The target was the transmembrane protein 256 homolog from Magnoliopsida.

Target sequence: MGNCVRSNLRDLGGRRSMDPRIWHKVAAVSGMAALGLGTYGAHVFKPENPSYKQVWQTASLYHLVHTAALVSAPSTKYPNIFGGLLTAGIVAFSGTCYMVALREDRKFSTLAPFGGFAFIAAWTTLLF

Starting nanobody, numbered sequentially along the chain: QVQLVESGGGLVQAGGSLRLSCAASGLTFSTYYTGWFRQAPGKEREFVAAINTYGDLEYADSVKGRFTISRDNSKNTQYLQMNSLKPEDTAVYYCAALLLGPFYPSGDFDYWGQGTQVTVSS

Predicted complex (target, then binder):
Amino acid sequence: MGNCVRSNLRDLGGRRSMDPRIWHKVAAVSGMAALGLGTYGAHVFKPENPSYKQVWQTASLYHLVHTAALVSAPSTKYPNIFGGLLTAGIVAFSGTCYMVALREDRKFSTLAPFGGFAFIAAWTTLLF
Amino acid sequence: QVQLVESGGGLVQAGGSLRLSCAASGLTFSTYYTGWFRQAPGKEREFVAAINTYGDLEYADSVKGRFTISRDNSKNTQYLQMNSLKPEDTAVYYCAALLLGPFYPSGDFDYWGQGTQVTVSS
């Protein structure tokens, strides 16, 4: 009776703090997506203006680099802040860059700086 | 102010050659994605050749093996050597430049010259 009640209360309390190893799983999913998008960019994506291929390559580079950084998030002082900001940066920066390249239209590029600032904020957390 | 000035256009017989030049002021070609586009009457502007930011040369399939892009950084000038010209190459040729930045992704070229006419007679 006491062990059952205690384990239920512990389950409720345990949900208040995330296991920082979740960022390994986020990095794994992001890494598989980055490889798939990189393969698409290399073999399928043929923009009329080839400068958009370089936009795609920039998206892929930042996606992979910050995915690799996500692997280390559990060992940082602030794993959820670091991991969360990196993930937000990947979605906002690399996602916007992929969209801009596919549409060949800079109209959608205005979200990318916010992703870049999220990356900067993530790296800054390592100074504290 | 940024200025791109094309020269070297003209009339040439099929099979002939022309060399286009584009001199830049207000920017340094070596740090830009630079290239040439062309627009024939009644058609959309199309890519011809470029030098990407890594120095790799890129060509449209229709001009591969006939056109050569190059750059002289000491003169801040890029060139398009056009050989084995065909009547289909008749167009206005534009010099263009783009600064690719890591935080503002745009593939649309920001700077354009006024263009130089190339006419290839058969």
């Amino acid at each position: 009776m006491g062990n059952c009640v205690r384990s239920n209360l512990r389950d409720l309390g345990g949900r208040r703090s995330m296991d920082p190893r979740i960022w390994h799983k986020v990095a794994a999913v992001s890494g598989m997506a980055a490889l798939g998008l990189g393969t698409y960019g290399a073999h399928v994506f043929k923009p009329e203006n080839p400068s958009y291929k370089q936009v795609w390559q920039t998206a892929s580079l930042y996606h992979l680099v910050h995915t690799a950084a996500l692997v280390s998030a559990p060992s940082t002082k602030y794993p959820n802040i670091f991991g969360g900001l990196l993930t937000a940066g990947i979605v906002a920066f690399s996602g916007t860059c992929y969209m801009v390249a596919l549409r060949e239209d800079r109209k959608f590029s205005t979200l990318a700086p916010f992703g870049g600032f999220a990356f900067i904020a993530a790296w800054t957390t390592l100074l504290f | 102010q940024v200025q791109l000035v094309e020269s070297g256009g003209g009339l040439v017989q099929a099979g002939g050659s022309l060399r286009l030049s584009c001199a830049a002021s207000g920017l340094t070609f070596s740090t830009y994605y630079t290239g040439w586009f062309r627009q024939a009457p009644g058609k959309e502007r199309e890519f011809v050749a470029a030098i990407n930011t890594y120095g790799d040369l890129e060509y449209a399939d229709s001009v591969k093996g006939r056109f050569t892009i190059s750059r002289d950084n000491s003169k801040n000038t890029q060139y398009l050597q056009m050989n084995s010209l065909k009547p289909e190459d008749t167009a206005v040729y534009y010099c263009a430049a783009l600064l690719l930045g890591p935080f503002y992704p745009s593939g649309d070229f920001d700077y354009w010259g006024q263009g130089t006419q190339v006419t290839v007679s058969s």

All structures and binding changes described here were predicted by computation, and none was observed in an experiment.

The first trial changed T to G at position 53 and Y to V at position 54 in CDR2, and F to Y at position 103 in CDR3. The variant was a poorer predicted binder than the start. Binder T53 had hydrogen-bonded to target Q54, and binder F103 had rested against target G116. Glycine removed a hydrogen-bonding side chain and tyrosine added a hydroxyl at a nonpolar contact, but the variant could not be docked reliably, so neither explanation could be checked.

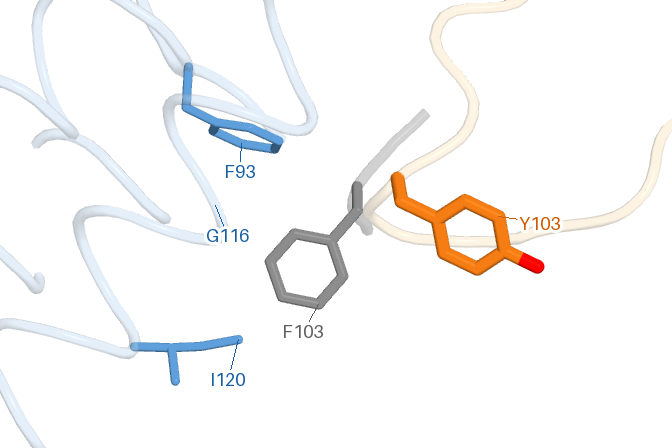
F to Y at position 103, overlaid on the earlier pose near target F93, G116 and I120, with the old side chain gray, the new one orange and target residues blue. Throughout, dashed lines are the polar contacts of just the one model drawn; the discussion ignores those that don't recur across predictions.

Trial 2 combined T to H at position 53, G to Q at position 107 and D to Y at position 108. It was a predicted loss, with no dependable pose. In CDR3, the backbone of G107 had hydrogen-bonded to target N49 and S51, while D108 bonded to target Y52 and lay against target R106. Larger side chains may have crowded this close approach.

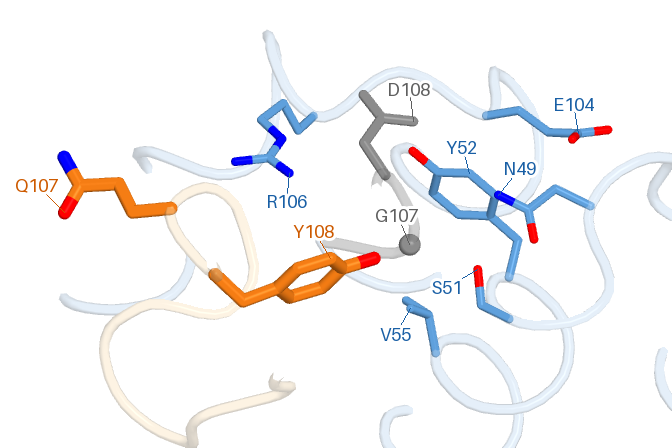
D to Y at position 108 and G to Q at position 107, overlaid on the earlier pose near target N49, S51, Y52 and R106.

Trial 3 made N to L at position 52, S to V at position 106 and G to M at position 107, and was inferior by the score. Its placement was uncertain. Binder N52 had only grazed target Q54, but binder S106 had hydrogen-bonded to target R106, which a valine side chain cannot do. The glycine was also gone again.

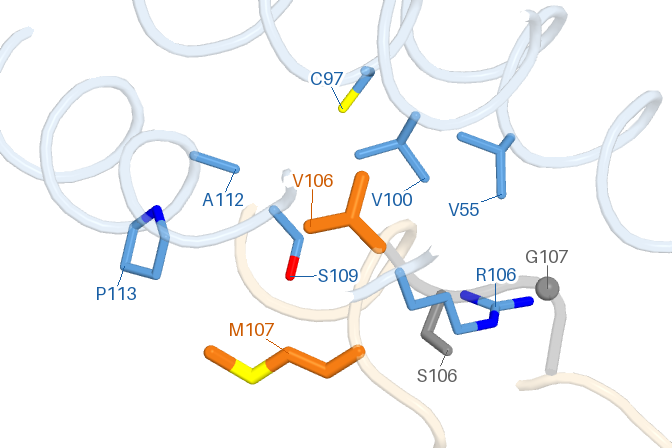
S to V at position 106 and G to M at position 107, with target V55, C97, V100 and R106.

In trial 4, L to Q at position 98, S to N at position 106 and G to D at position 107 were together computed to be unfavorable. Binder L98 had made little contact, just brushing target S51. No trustworthy pose emerged with these polar replacements either, which suggested that the difficulty around binder position 107 went beyond hydrophobicity.

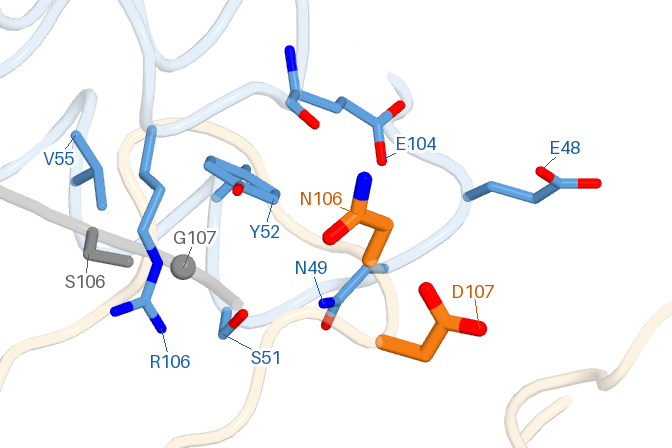
G to D at position 107 and S to N at position 106, overlaid on the earlier pose near target N49, S51, Y52 and R106.

Trial 5 tried L to S at position 100, F to L at position 103 and G to S at position 107. The result was a predicted loss and an unresolved binding mode. The first two substitutions shrank side chains that had touched target Q54 and G116, respectively. Even serine may have been too much at binder position 107, since glycine permits backbone angles that other residues resist.

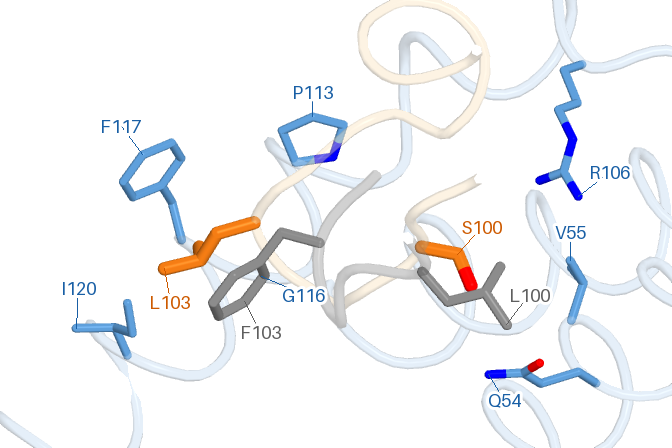
F to L at position 103 and L to S at position 100, with target Q54, P113, G116 and F117.

Trial 6 introduced E to V at position 58, P to R at position 105 and F to Q at position 109, giving a poorer predicted binder. Binder E58 had lain against target P50, binder F109 against target S51, and binder P105 against target C97, S109 and A112. Replacing a compact proline with a long cation plausibly disturbed that largely nonpolar patch, though the model could not place the variant with confidence.

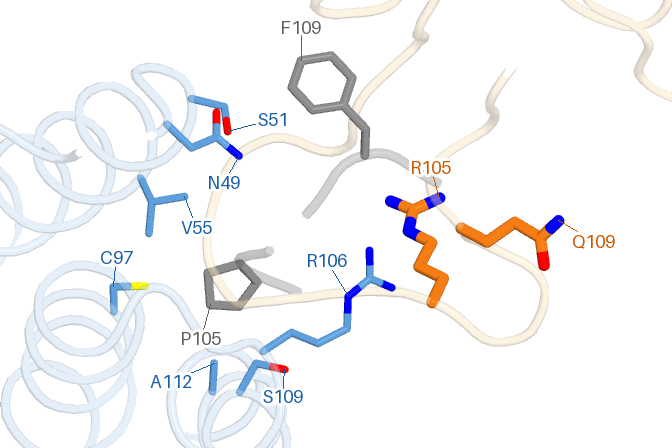
P to R at position 105 and F to Q at position 109, overlaid on the earlier pose near target S51, C97, S109 and A112.

Trial 7 changed P to F at position 102, D to E at position 108 and F to Y at position 109. It was about level by the score, and the start remained the running best. Binder F102 gained packing against target Y62 and G116, and binder F103 reached target P113. However, binder E108 kept only its backbone bond to target Y52 and approached the like-charged target D105, while binder Y109 loosened its contact with target S51. These effects may have cancelled.

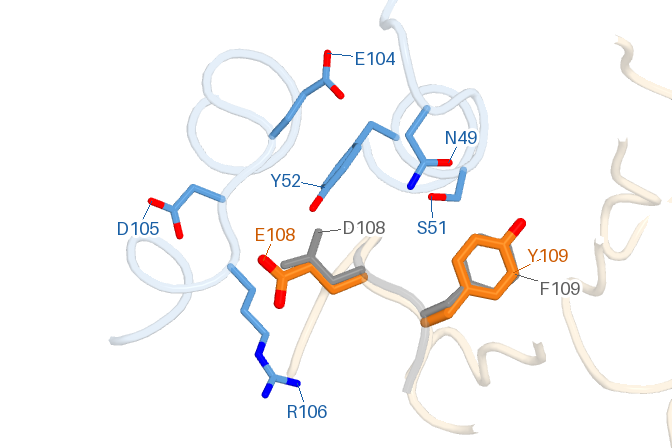
D to E at position 108 and F to Y at position 109, with target N49, S51, Y52, D105 and R106.

Trial 8 brought Y to F at position 33, T to N at position 53 and G to N at position 101. This was a predicted gain and became the running best. In CDR1, F33 kept the contacts with target S51 and Q54 and added target P50, whose ring suits a nonpolar neighbor. Binder G107 gained a backbone bond to target Y52. Binder N53 only skimmed target Q54 in this model and N101 made no lasting contact, so F33 was a plausible but unproven contributor.

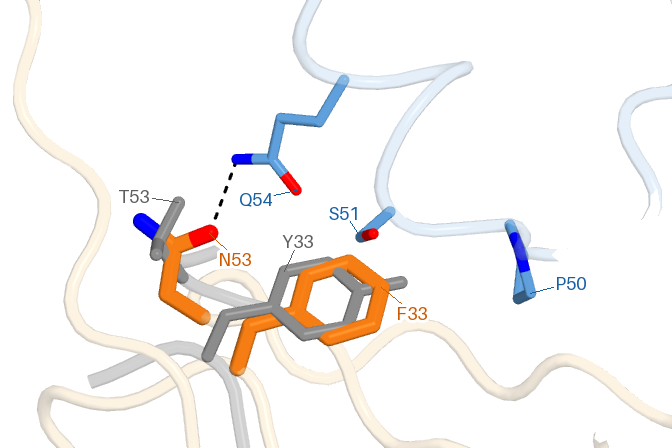
Y to F at position 33 and T to N at position 53, with target P50, S51 and Q54.

Trial 9 put in F to H at position 103, G to P at position 107 and F to R at position 109, and was far inferior by the score. No reliable complex was obtained. Proline lacks an amide hydrogen and restricts the backbone, a likely mismatch where binder G107 had bonded to target N49, S51 and Y52. The phenylalanines that had touched target G116 and S51 were lost as well.

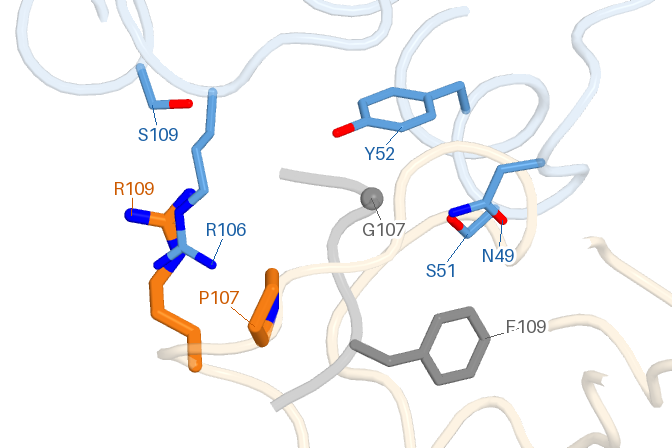
G to P at position 107 and F to R at position 109, overlaid on the earlier pose near target N49, S51, Y52 and R106.

Trial 10 combined E to H at position 58, Y to R at position 104 and D to E at position 108. The variant was a better predicted binder, and all three were carried forward. Binder Y104 had simply leaned on target T110 and P113. Arginine kept the P113 contact and hydrogen-bonded to target S109 and the backbone of target R106. Binder E108 gave up its bonds to target Y52 for a salt bridge with target R106, while binder H58 stayed against target P50. The new polar network probably outweighed the lost contacts, though E108 had brought no net gain among different partners in trial 7.

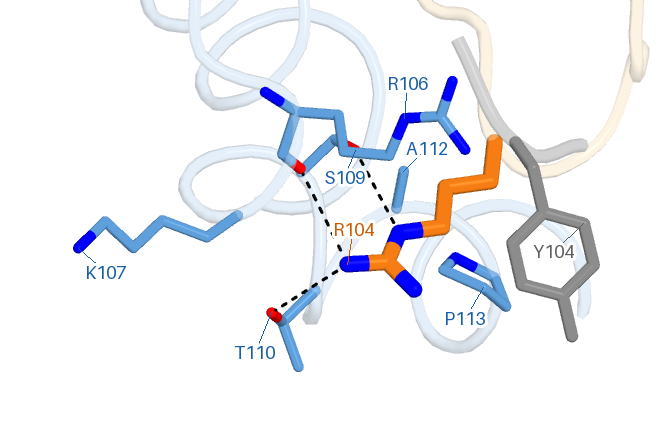
Y to R at position 104, with target R106, S109, T110 and P113.

With F to M at position 33, N to L at position 53 and S to T at position 106, trial 11 was computed to be roughly neutral and was not kept. Binder M33 lost target P50, and binder L53 lost a hydrogen bond to target Q54 that N53 made in the running best. Binder T106 touched target R106 without serine's hydrogen bond. Those contacts seemed dispensable, or were offset as binder E46 and E108 moved away from acidic target residues.

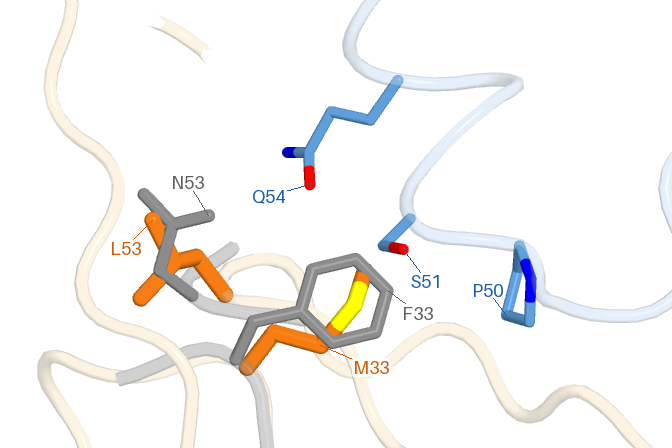
F to M at position 33 and N to L at position 53, with target P50, S51 and Q54.

Trial 12 made N to L at position 53, P to D at position 102 and R to H at position 104. A large predicted loss followed. Binder H104 still bonded to target S109 but no longer reached the backbone of target R106. Binder D102 placed a charge near target T58, Y62 and F93 with no complementary partner, and framework F47 lost contact with target E48 and N49. Since L53 had been tolerated in trial 11, the CDR3 substitutions were the likelier causes.

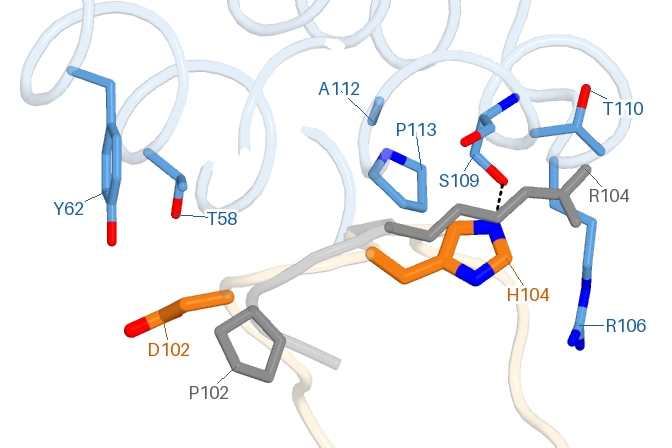
R to H at position 104 and P to D at position 102, with target T58, Y62, R106, S109 and P113.

In trial 13, Y to N at position 54, F to V at position 103 and S to T at position 106 were computed to be unfavorable. Binder F103 had by now settled against target P113, F117 and I120, and the smaller valine reached only P113. Binder N54 lost tyrosine's faint contact with target Q54, and binder D110 lost its salt bridge to target R106. As T106 had appeared in a neutral variant, reduced hydrophobic packing was a reasonable suspect.

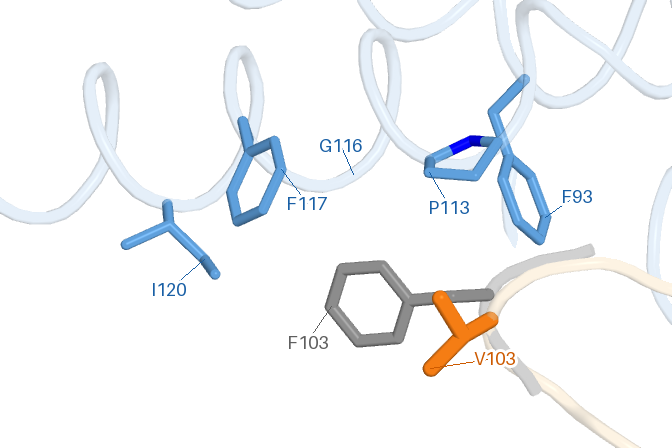
F to V at position 103, with target F93, P113, F117 and I120.

Trial 14 was a single substitution in CDR2, N to D at position 52. It was superior by the score and became the running best. Both side chains only grazed target Q54. Elsewhere, binder P105 gained a backbone bond to target S109, while binder G107 lost one to target N49. The gain belonged to this substitution, but its own contacts did not explain it.

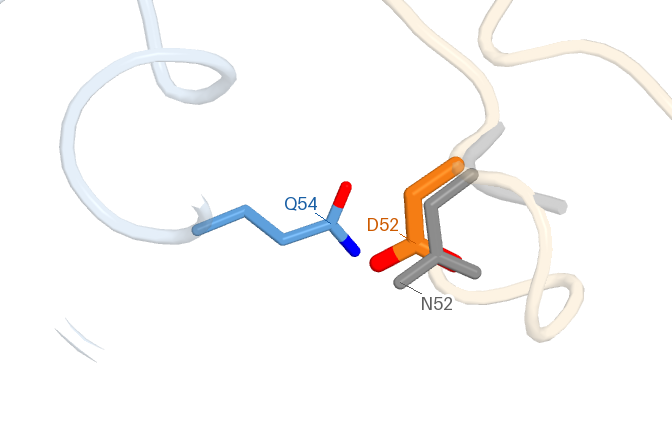
N to D at position 52, with target Q54.

Trial 15 changed L to R at position 99, L to P at position 100 and S to T at position 106. It gave a predicted gain and replaced the running best. Neither binder R99 nor P100 held a steady target contact, and binder T106 lay against target R106 as serine had. Binder E108 moved clear of target D105, although binder R104 came near the like-charged target R106. Proline may have stiffened CDR3 helpfully, but the contacts offered no clear explanation.

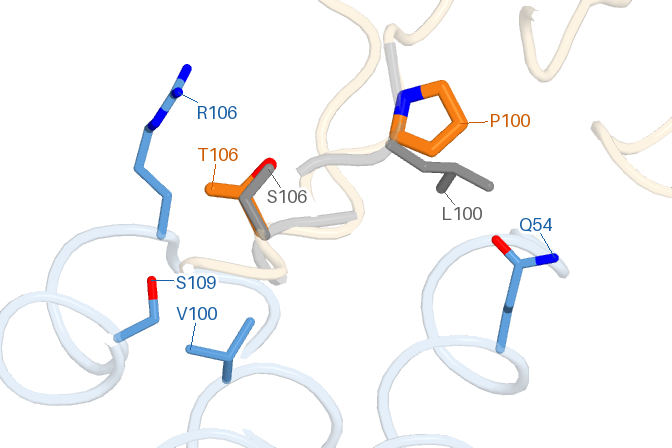
S to T at position 106 and L to P at position 100, with target Q54, V100, R106 and S109.

Trial 16 tried F to S at position 103, R to K at position 104 and G to R at position 107. This was a much poorer predicted binder, with no credible pose. Lysine kept the charge but lacked the guanidinium group with which binder R104 had built its network around target R106, S109 and T110. The variant also lost the aromatic ring, by then only lightly engaged, and the glycine bonded to target S51, so no single cause could be assigned.

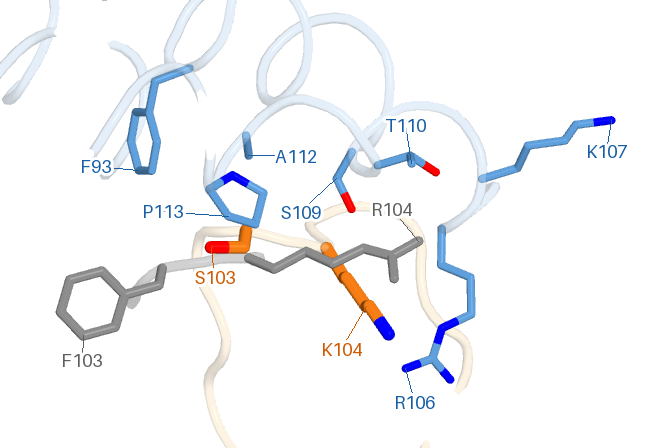
R to K at position 104 and F to S at position 103, overlaid on the earlier pose near target R106, S109, T110 and P113.

The best design overall came from trial 15 and carried the substitutions of trials 8, 10, 14 and 15. It was a far better predicted binder than the start, with a moderately confident modelled interface.

Final sequence: QVQLVESGGGLVQAGGSLRLSCAASGLTFSTYFTGWFRQAPGKEREFVAAIDNYGDLHYADSVKGRFTISRDNSKNTQYLQMNSLKPEDTAVYYCAALRPNPFRPTGEFDYWGQGTQVTVSS

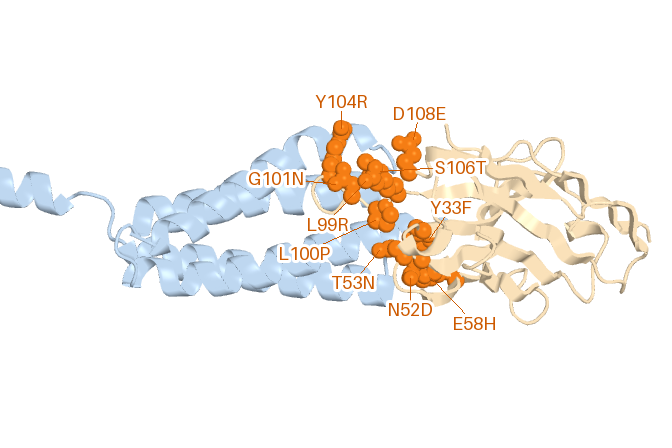
The whole final complex, with the target pale blue, the binder pale orange and side chains that differ from the start as orange spheres.

Taken together, the predictions favored a binder that engaged two helical regions of the target. At target P50, S51 and Q54, they favored close packing from F33, supported by F47 and H58 against P50, although methionine at binder position 33 and leucine at 53 were tolerated together. Glycine at binder position 107 supplied a backbone bond to target S51. Around target R106, S109, T110 and P113, they favored arginine at binder position 104 for hydrogen bonding, serine or threonine at 106, and acids at 108 and 110 to pair with target R106. The compact P105 fitted against target V55, F93 and C97. Aspartate at binder position 52 was the only substitution shown to be favorable on its own.

The predictions argued against replacing binder G107, F103 or R104, and more tentatively against charged residues at binder positions 102 and 105. Every variant with such a change was a predicted loss, but each carried other substitutions too, so these were patterns to respect rather than isolated effects.